Q: The target is a lipid/polyisoprenoid-binding YceI-like domain-containing protein from Actinomycetota.

Target sequence: MANPTGTWAIEPGALITLQTEKIGMTSLEVTAPVTGGRLHVVATTVEIRLEMSLEKLKASNFLMQGAARALVKRFDGDLLVFEAEGSADEHPWAVSGNAKAGQVDVPMSVQATPHPGDAPRQLLIGGTVTMEDISIPVPGLSGITSVTFSIDGTVDLRSA

Starting minibinder: SKYSLEEIYYPALSSILAPFGIPIDFKDEKVVKAIKKILEAAKNGKSEDEIEKGFDELFEALES

In silico complex, binder last:
């Protein structure tokens, strides 16, 4: 199937979910809404800008939701912007870039799959992201140096 | 009543803090006291805003 070519706006409203692998007895799921963005595909290059609001993020644990929201406010991170690029030569598209939220700037790679056709109406975002070089100061978990998240969401596209 | 700070809450909180490089010492008496206060507030049915404020106060104390 041929890759689409053009520029699309990402419509607000979809929810993107991040879920950690289990760490000890716990895993954490966080969900936040998309507020906008852009998909641009030309030749074999894919460029994605995804904007999300973290102000009212939801989490699977009431206490961890409070912790996460407090942390977002402290780093002025209410608006998350992920900007990435990659090649359209293989499916799913692998795009790499940075997720920026206030004082936080994290490199991140995700997978993107457009709904089939010349003018896709949806983009499936998924895959796994690993945060490296972390330390967990909890007895029995000191050997953990990375945390892996799964990412899942489907966003709607509109021709620009 | 099978909750354990070390088995459940410390790993979860560490996962949130680690990407931001915020050090936290779970052997620090003030840290443990603050976390237990937040847990008690949650068990007593305090609102989402009250719980969030509790964590904001904790994180501010860690940075001072």
């Amino acid at each position: 199937m041929a890759n689409p070519t053009g520029t699309w706006a990402i419509e607000p409203g979809a929810l993107i979910t991040l879920q950690t692998e289990k760490i000890g007895m716990t895993s954490l799921e966080v969900t936040a809404p998309v507020t906008g963005g852009r998909l641009h595909v030309v030749a074999t290059t894919v460029e994605i800008r995804l904007e999300m609001s973290l102000e009212k993020l939801k989490a699977s644990n009431f206490l961890m939701q409070g912790a996460a929201r407090a942390l977002v406010k402290r780093f002025d991170g209410d608006l998350l912007v992920f900007e990435a690029e990659g090649s359209a030569d293989e499916h799913p598209w692998a795009v790499s870039g940075n997720a920026k939220a206030g004082q936080v700037d994290v490199p991140m790679s995700v997978q993107a799959t457009p709904h089939p056709g010349d003018a896709p109406r949806q983009l499936l975002i998924g895959g796994t992201v690993t945060m490296e070089d972390i330390s967990i100061p909890v007895p029995g978990l000191s050997g953990i140096t990375s945390v892996t998240f799964s990412i899942d969401g489907t966003v709607d596209l509109r021709s620009a | 009543s099978k909750y354990s700070l070390e088995e459940i809450y410390y790993p979860a909180l560490s996962s949130i803090l680690a990407p931001f490089g915020i050090p936290i010492d779970f052997k620090d008496e003030k840290v443990v006291k603050a976390i237990k206060k937040i847990l008690e507030a949650a068990k007593n049915g305090k609102s989402e805003d009250e719980i969030e404020k509790g964590f904001d106060e904790l994180f501010e104390a860690l940075e001072s």

A: All structures here, and all verdicts on whether binding rises, falls or holds, are computed rather than measured.

Q: With the starting binder as the reference, what do P11→T in helix 1 and E48→T in helix 3 do?

A: Predicted affinity decreases sharply. In the reference, P11 rests on target I23, V138 and L141, while E48 touches target F62, hydrogen-bonds to Q65 and forms a salt bridge with R69. Threonine lacks both proline's ring and glutamate's charge, but the mutant has no reliable pose to show which matters. Neither edit is kept.

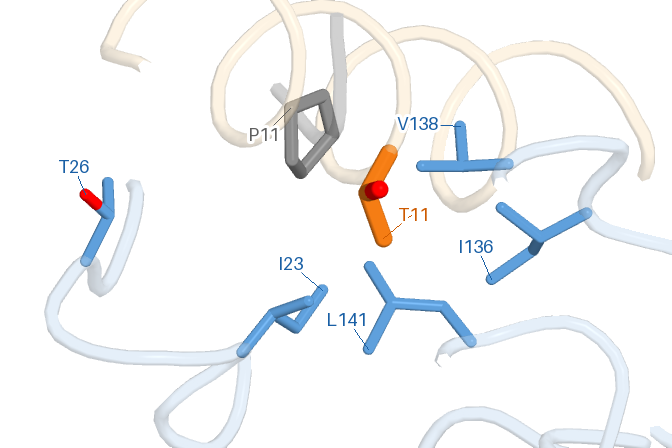
P11→T is shown near target I23, V138 and L141, with the old side chain gray, the new one orange and target residues blue. Throughout, dashed lines are the polar contacts of just the one model drawn; the discussion ignores those that don't recur across predictions.

Q: How about S14→Y in helix 1 with E48→Y?

A: This pair is expected to hurt badly and is dropped. The small S14 lies against target I136, so tyrosine may crowd that spot, while E48→Y removes the charge facing target R69. The mutant's placement is uncertain.

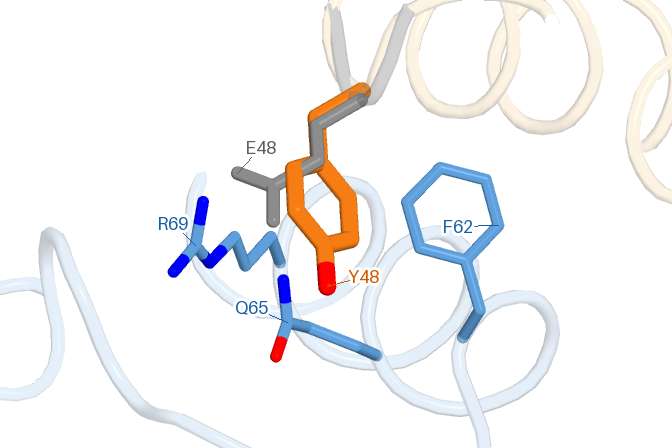
E48→Y is overlaid on the reference pose beside target F62, Q65 and R69.

Q: And F26→L in a binder loop, with E60→D in helix 3?

A: The mutant underperforms in silico, so the reference stands. F26 covers target P137 and V138, whereas leucine finds no lasting contact. D60 gains a salt bridge to target R74, which E60 only grazes, but that apparently cannot make up for the lost ring.

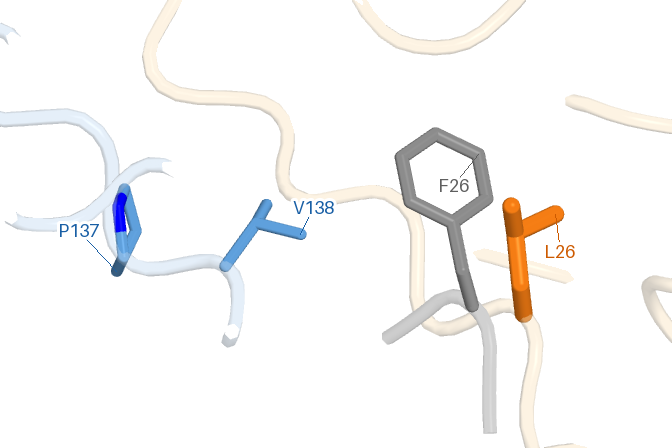
F26→L is shown with target P137 and V138.

Q: What happens with P11→I and E60→K?

A: They are expected to reduce affinity greatly, and both are discarded. No dependable pose emerges. Isoleucine may fit proline's hydrophobic niche poorly, and lysine may repel target R74.

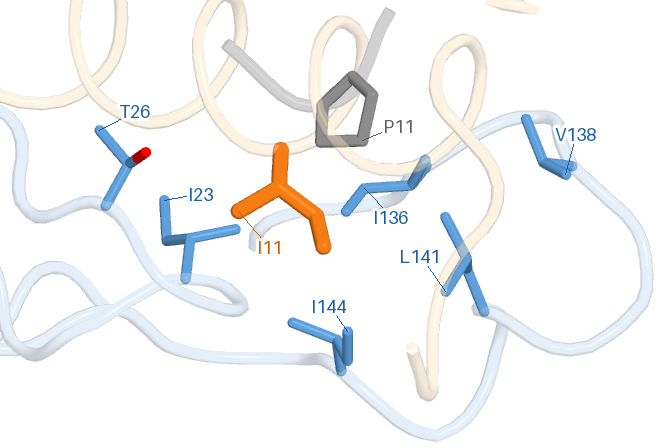
P11→I appears among target I23, V138 and L141.

Q: What about F55→Y and F59→E, both in helix 3?

A: Predicted affinity falls steeply, leaving the reference unchanged. Both phenylalanines lie along a target helix, F55 on L63, G66 and A67, and F59 on A67, A70, L71 and R74. The new contacts are uncertain, but a hydroxyl and a carboxylate could be costly to bury on this mostly nonpolar surface.

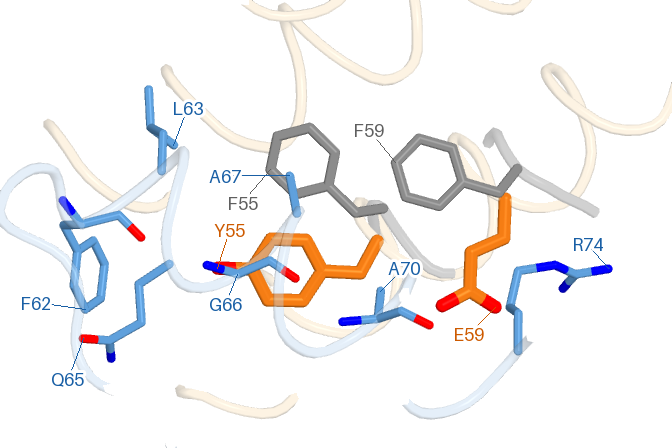
F55→Y and F59→E are overlaid on the reference pose along target L63, G66, A67, A70 and R74.

Q: How does I16→Y in helix 1 fare with F26→R?

A: It underperforms severely in silico and is set aside. I16 nestles among target L28, M64 and A68; Y16 instead meets N61 and L63 in a shifted pose. R26 holds no stable contact. Binder P19 and F20 gain contacts, but Y9, P11 and A12 lose some, suggesting that tyrosine may be too large for the original fit.

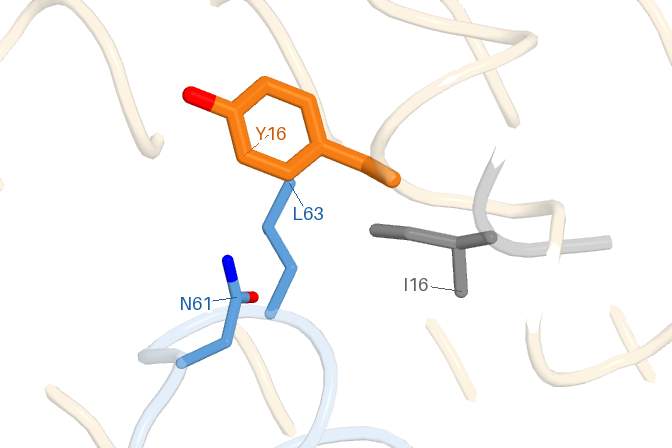
I16→Y is shown by target N61 and L63, with the old binder overlaid on the new pose.

Q: And I51→K with E63→W, in helix 3?

A: A large decrease in affinity is predicted, so neither stays. I51 contacts target F62 and L63, and binder E63 pairs with target R74. The mutant cannot be placed reliably, perhaps because it puts a charge on a hydrophobic patch while removing a salt bridge.

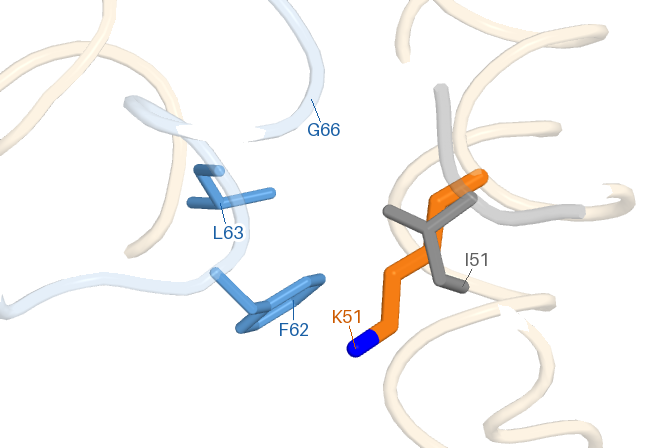
I51→K is shown beside target F62, L63 and G66.

Q: What comes of E6→R in helix 1 with E63→D?

A: These edits are expected to hurt greatly and are rejected. E6 only brushes target V138, and the shorter aspartate might struggle to reach target R74. Without a trustworthy pose, the contacts do not explain so large a loss.

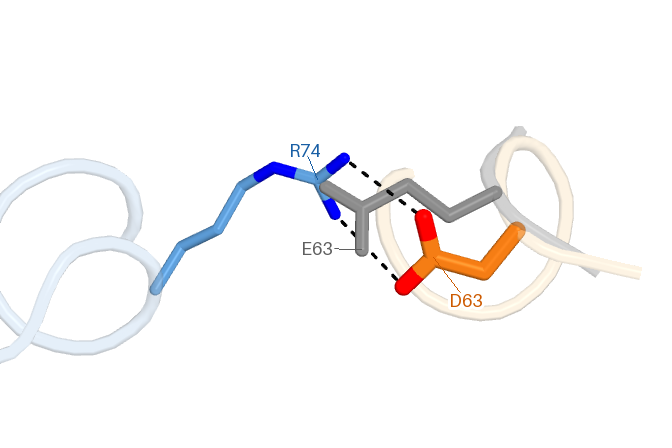
E63→D is shown with target R74.

Q: What about P19→Y in helix 1 and E60→Q?

A: Predicted affinity drops far below that of the reference, which is retained. P19 sits against target M131, where a tyrosine may not fit, while E60 has little contact to lose. The new arrangement is unresolved.

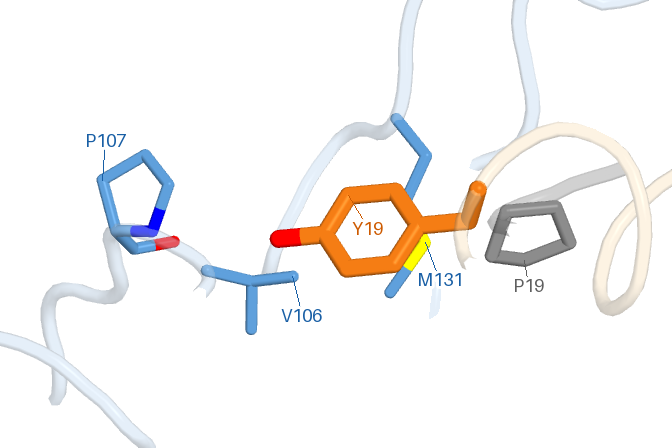
P19→Y appears near target V106, P107 and M131.

Q: How do A12→Q in helix 1 and F55→W fare?

A: Predicted affinity increases greatly, and this mutant becomes the reference. A12 touches only target M64. Q12 keeps that contact, reaches L28, and hydrogen-bonds to target T26, N61 and the backbone of S27. W55 retains the packing on target L63, G66 and A67, adds M64, and hydrogen-bonds to the L63 backbone. Binder Y9 and P11 also gain contacts. Both edits seem to add polar partners without sacrificing packing, though their contributions cannot be separated.

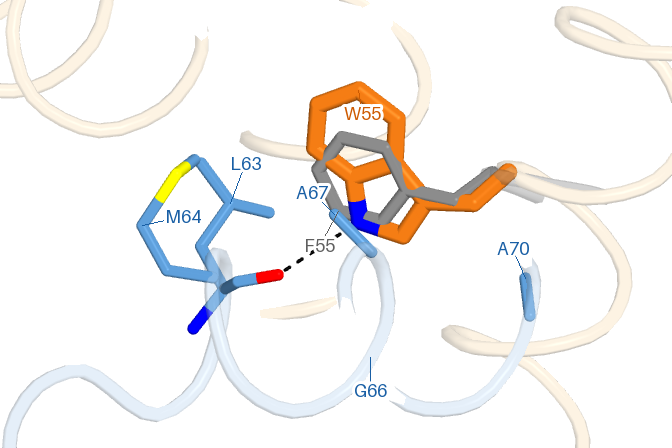
F55→W is shown against target L63, M64, G66 and A67.

Q: From there, what do P11→Q and E60→D do?

A: They are expected to reduce affinity and are not kept. P11 now contacts target T26, V138 and L141; glutamine trades these for I23. D60 turns packing against target R74 into a salt bridge, and binder Y3 and I8 gain contacts. However, Q12 loses its hydrogen bonds to target T26 and S27, which may outweigh those gains.

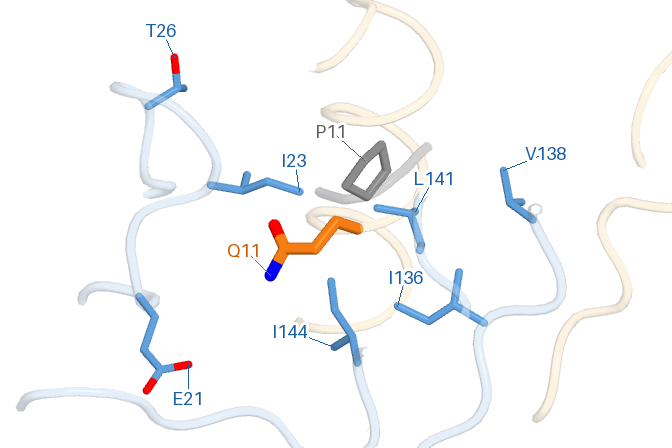
P11→Q appears among target I23, T26, V138 and L141.

Q: And F20→Y in helix 1 with E52→D in helix 3?

A: The mutant underperforms by a wide margin in silico and is dropped. F20 sits among target L71, F75 and V104, while E52 lies along target R69, A70 and K73, pairing with the lysine's charge. No clear pose results. The added hydroxyl may be unwelcome among nonpolar residues, and aspartate may be too short.

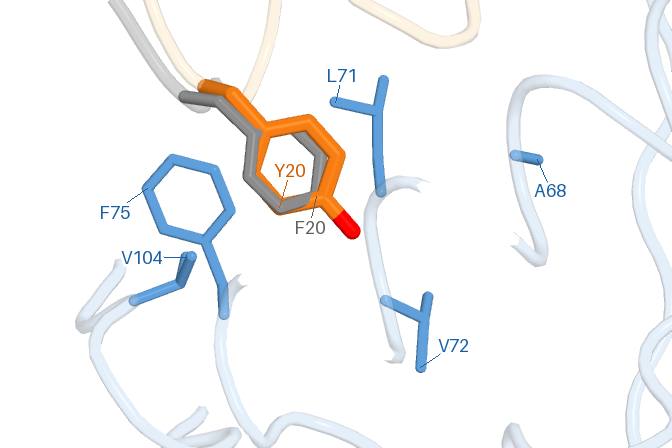
F20→Y is overlaid on the reference pose near target L71, F75 and V104.

Q: What about the helix 1 neighbours S15→M and I16→T?

A: Predicted affinity decreases sharply, so the reference holds. S15 skims target T20, I23, V147 and F149, and methionine makes firmer contact with I23 and V147. But T16 keeps only target M64, giving up L28 and A68, and binder Y9 and L13 lose contacts too. The smaller, more polar side chain at 16 is a plausible cause.

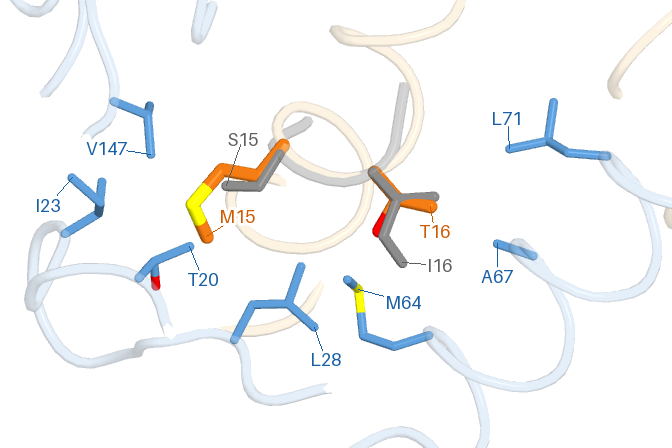
S15→M and I16→T are shown with target I23, L28, M64 and V147.

Q: How does S14→F do alongside E63→D?

A: The pair is expected to hurt, and neither is retained. F14 meets target I134 and V147 in place of I136, while D63 preserves the salt bridge to target R74. Some contacts appear elsewhere, but binder Y9, P11 and I22 lose target N61, V138 and F75, respectively. The bulky ring may be nudging the binder out of position.

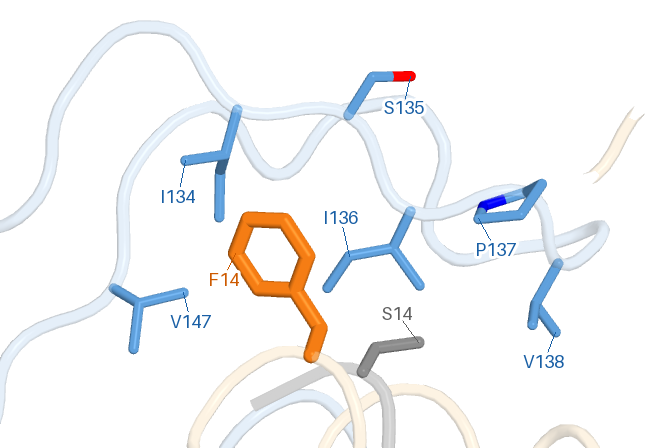
S14→F is shown near target I134, I136 and V147.

Q: And I22→F in a binder loop with E48→Y?

A: This mutant heavily underperforms the reference in silico and is discarded. F22 keeps isoleucine's contact with target F75 and adds L71. Y48 packs against and hydrogen-bonds to target R69, but forfeits the salt bridge and the contacts with F62 and Q65. Those losses, with others at binder Y9 and P11, may outweigh the contacts gained.

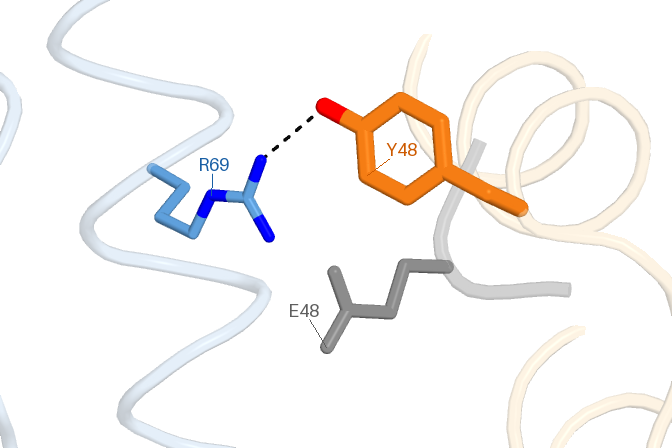
E48→Y is shown by target R69, with the old binder overlaid on the new pose.

Q: What do I16→T and E48→D give?

A: They are expected to reduce affinity severely, so the reference stays. The pose is too uncertain to read. Both side chains shrink, plausibly loosening the packing on target L28 and A68 and the pairing with target R69.

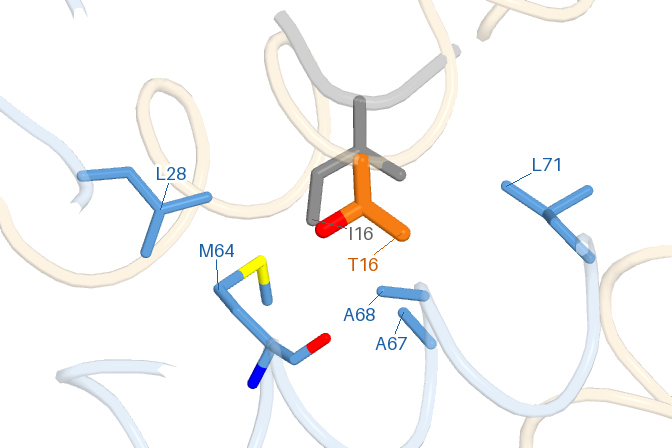
I16→T is overlaid on the reference pose among target L28, M64 and A68.

Q: What about E6→L with S15→I?

A: The mutant outperforms the reference in silico and replaces it. L6 remains peripheral, just brushing target V138 and P139. I15 settles against target T20, V147 and F149, which serine hardly reaches, and binder A18 and P19 gain contact with target M131. Filling that largely hydrophobic space is a likely explanation, although neither edit appears alone.

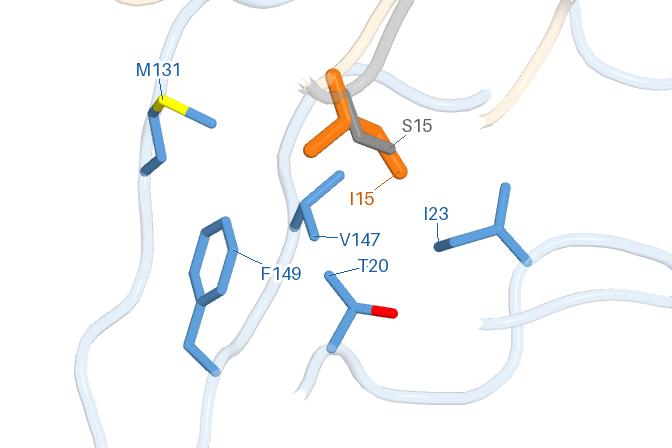
S15→I is shown with target T20, M131, V147 and F149.

Q: Which design is best overall?

A: The one carrying E6→L, A12→Q, S15→I and F55→W, which far outperforms the start in silico and has a confidently predicted interface.

Final sequence: SKYSLLEIYYPQLSIILAPFGIPIDFKDEKVVKAIKKILEAAKNGKSEDEIEKGWDELFEALES

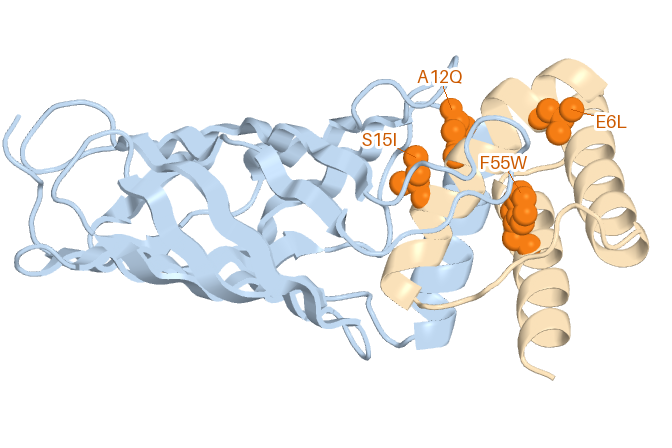
The whole final complex shows the target in pale blue and the binder in pale orange, with side chains that differ from the start as orange spheres.

Q: What does this target want from a binder?

A: The predictions favor close hydrophobic packing supported by well-placed polar groups. On binder helix 1, that means proline at 11, a hydrogen-bonding glutamine at 12, a small residue at 14, isoleucines at 15 and 16, and P19 and F20, followed by F26 in the loop. On helix 3, they favor I51, W55 and F59 against the target helix, with glutamates at 48, 52 and 63 facing target R69, K73 and R74.

Because the edits come in pairs, single-position lessons are inferences. Still, the predictions argue against replacing P11, putting aromatic rings at 14, 16 or 19, shrinking I16 or F26, shortening or neutralizing E48, and placing charges on the target's hydrophobic patches.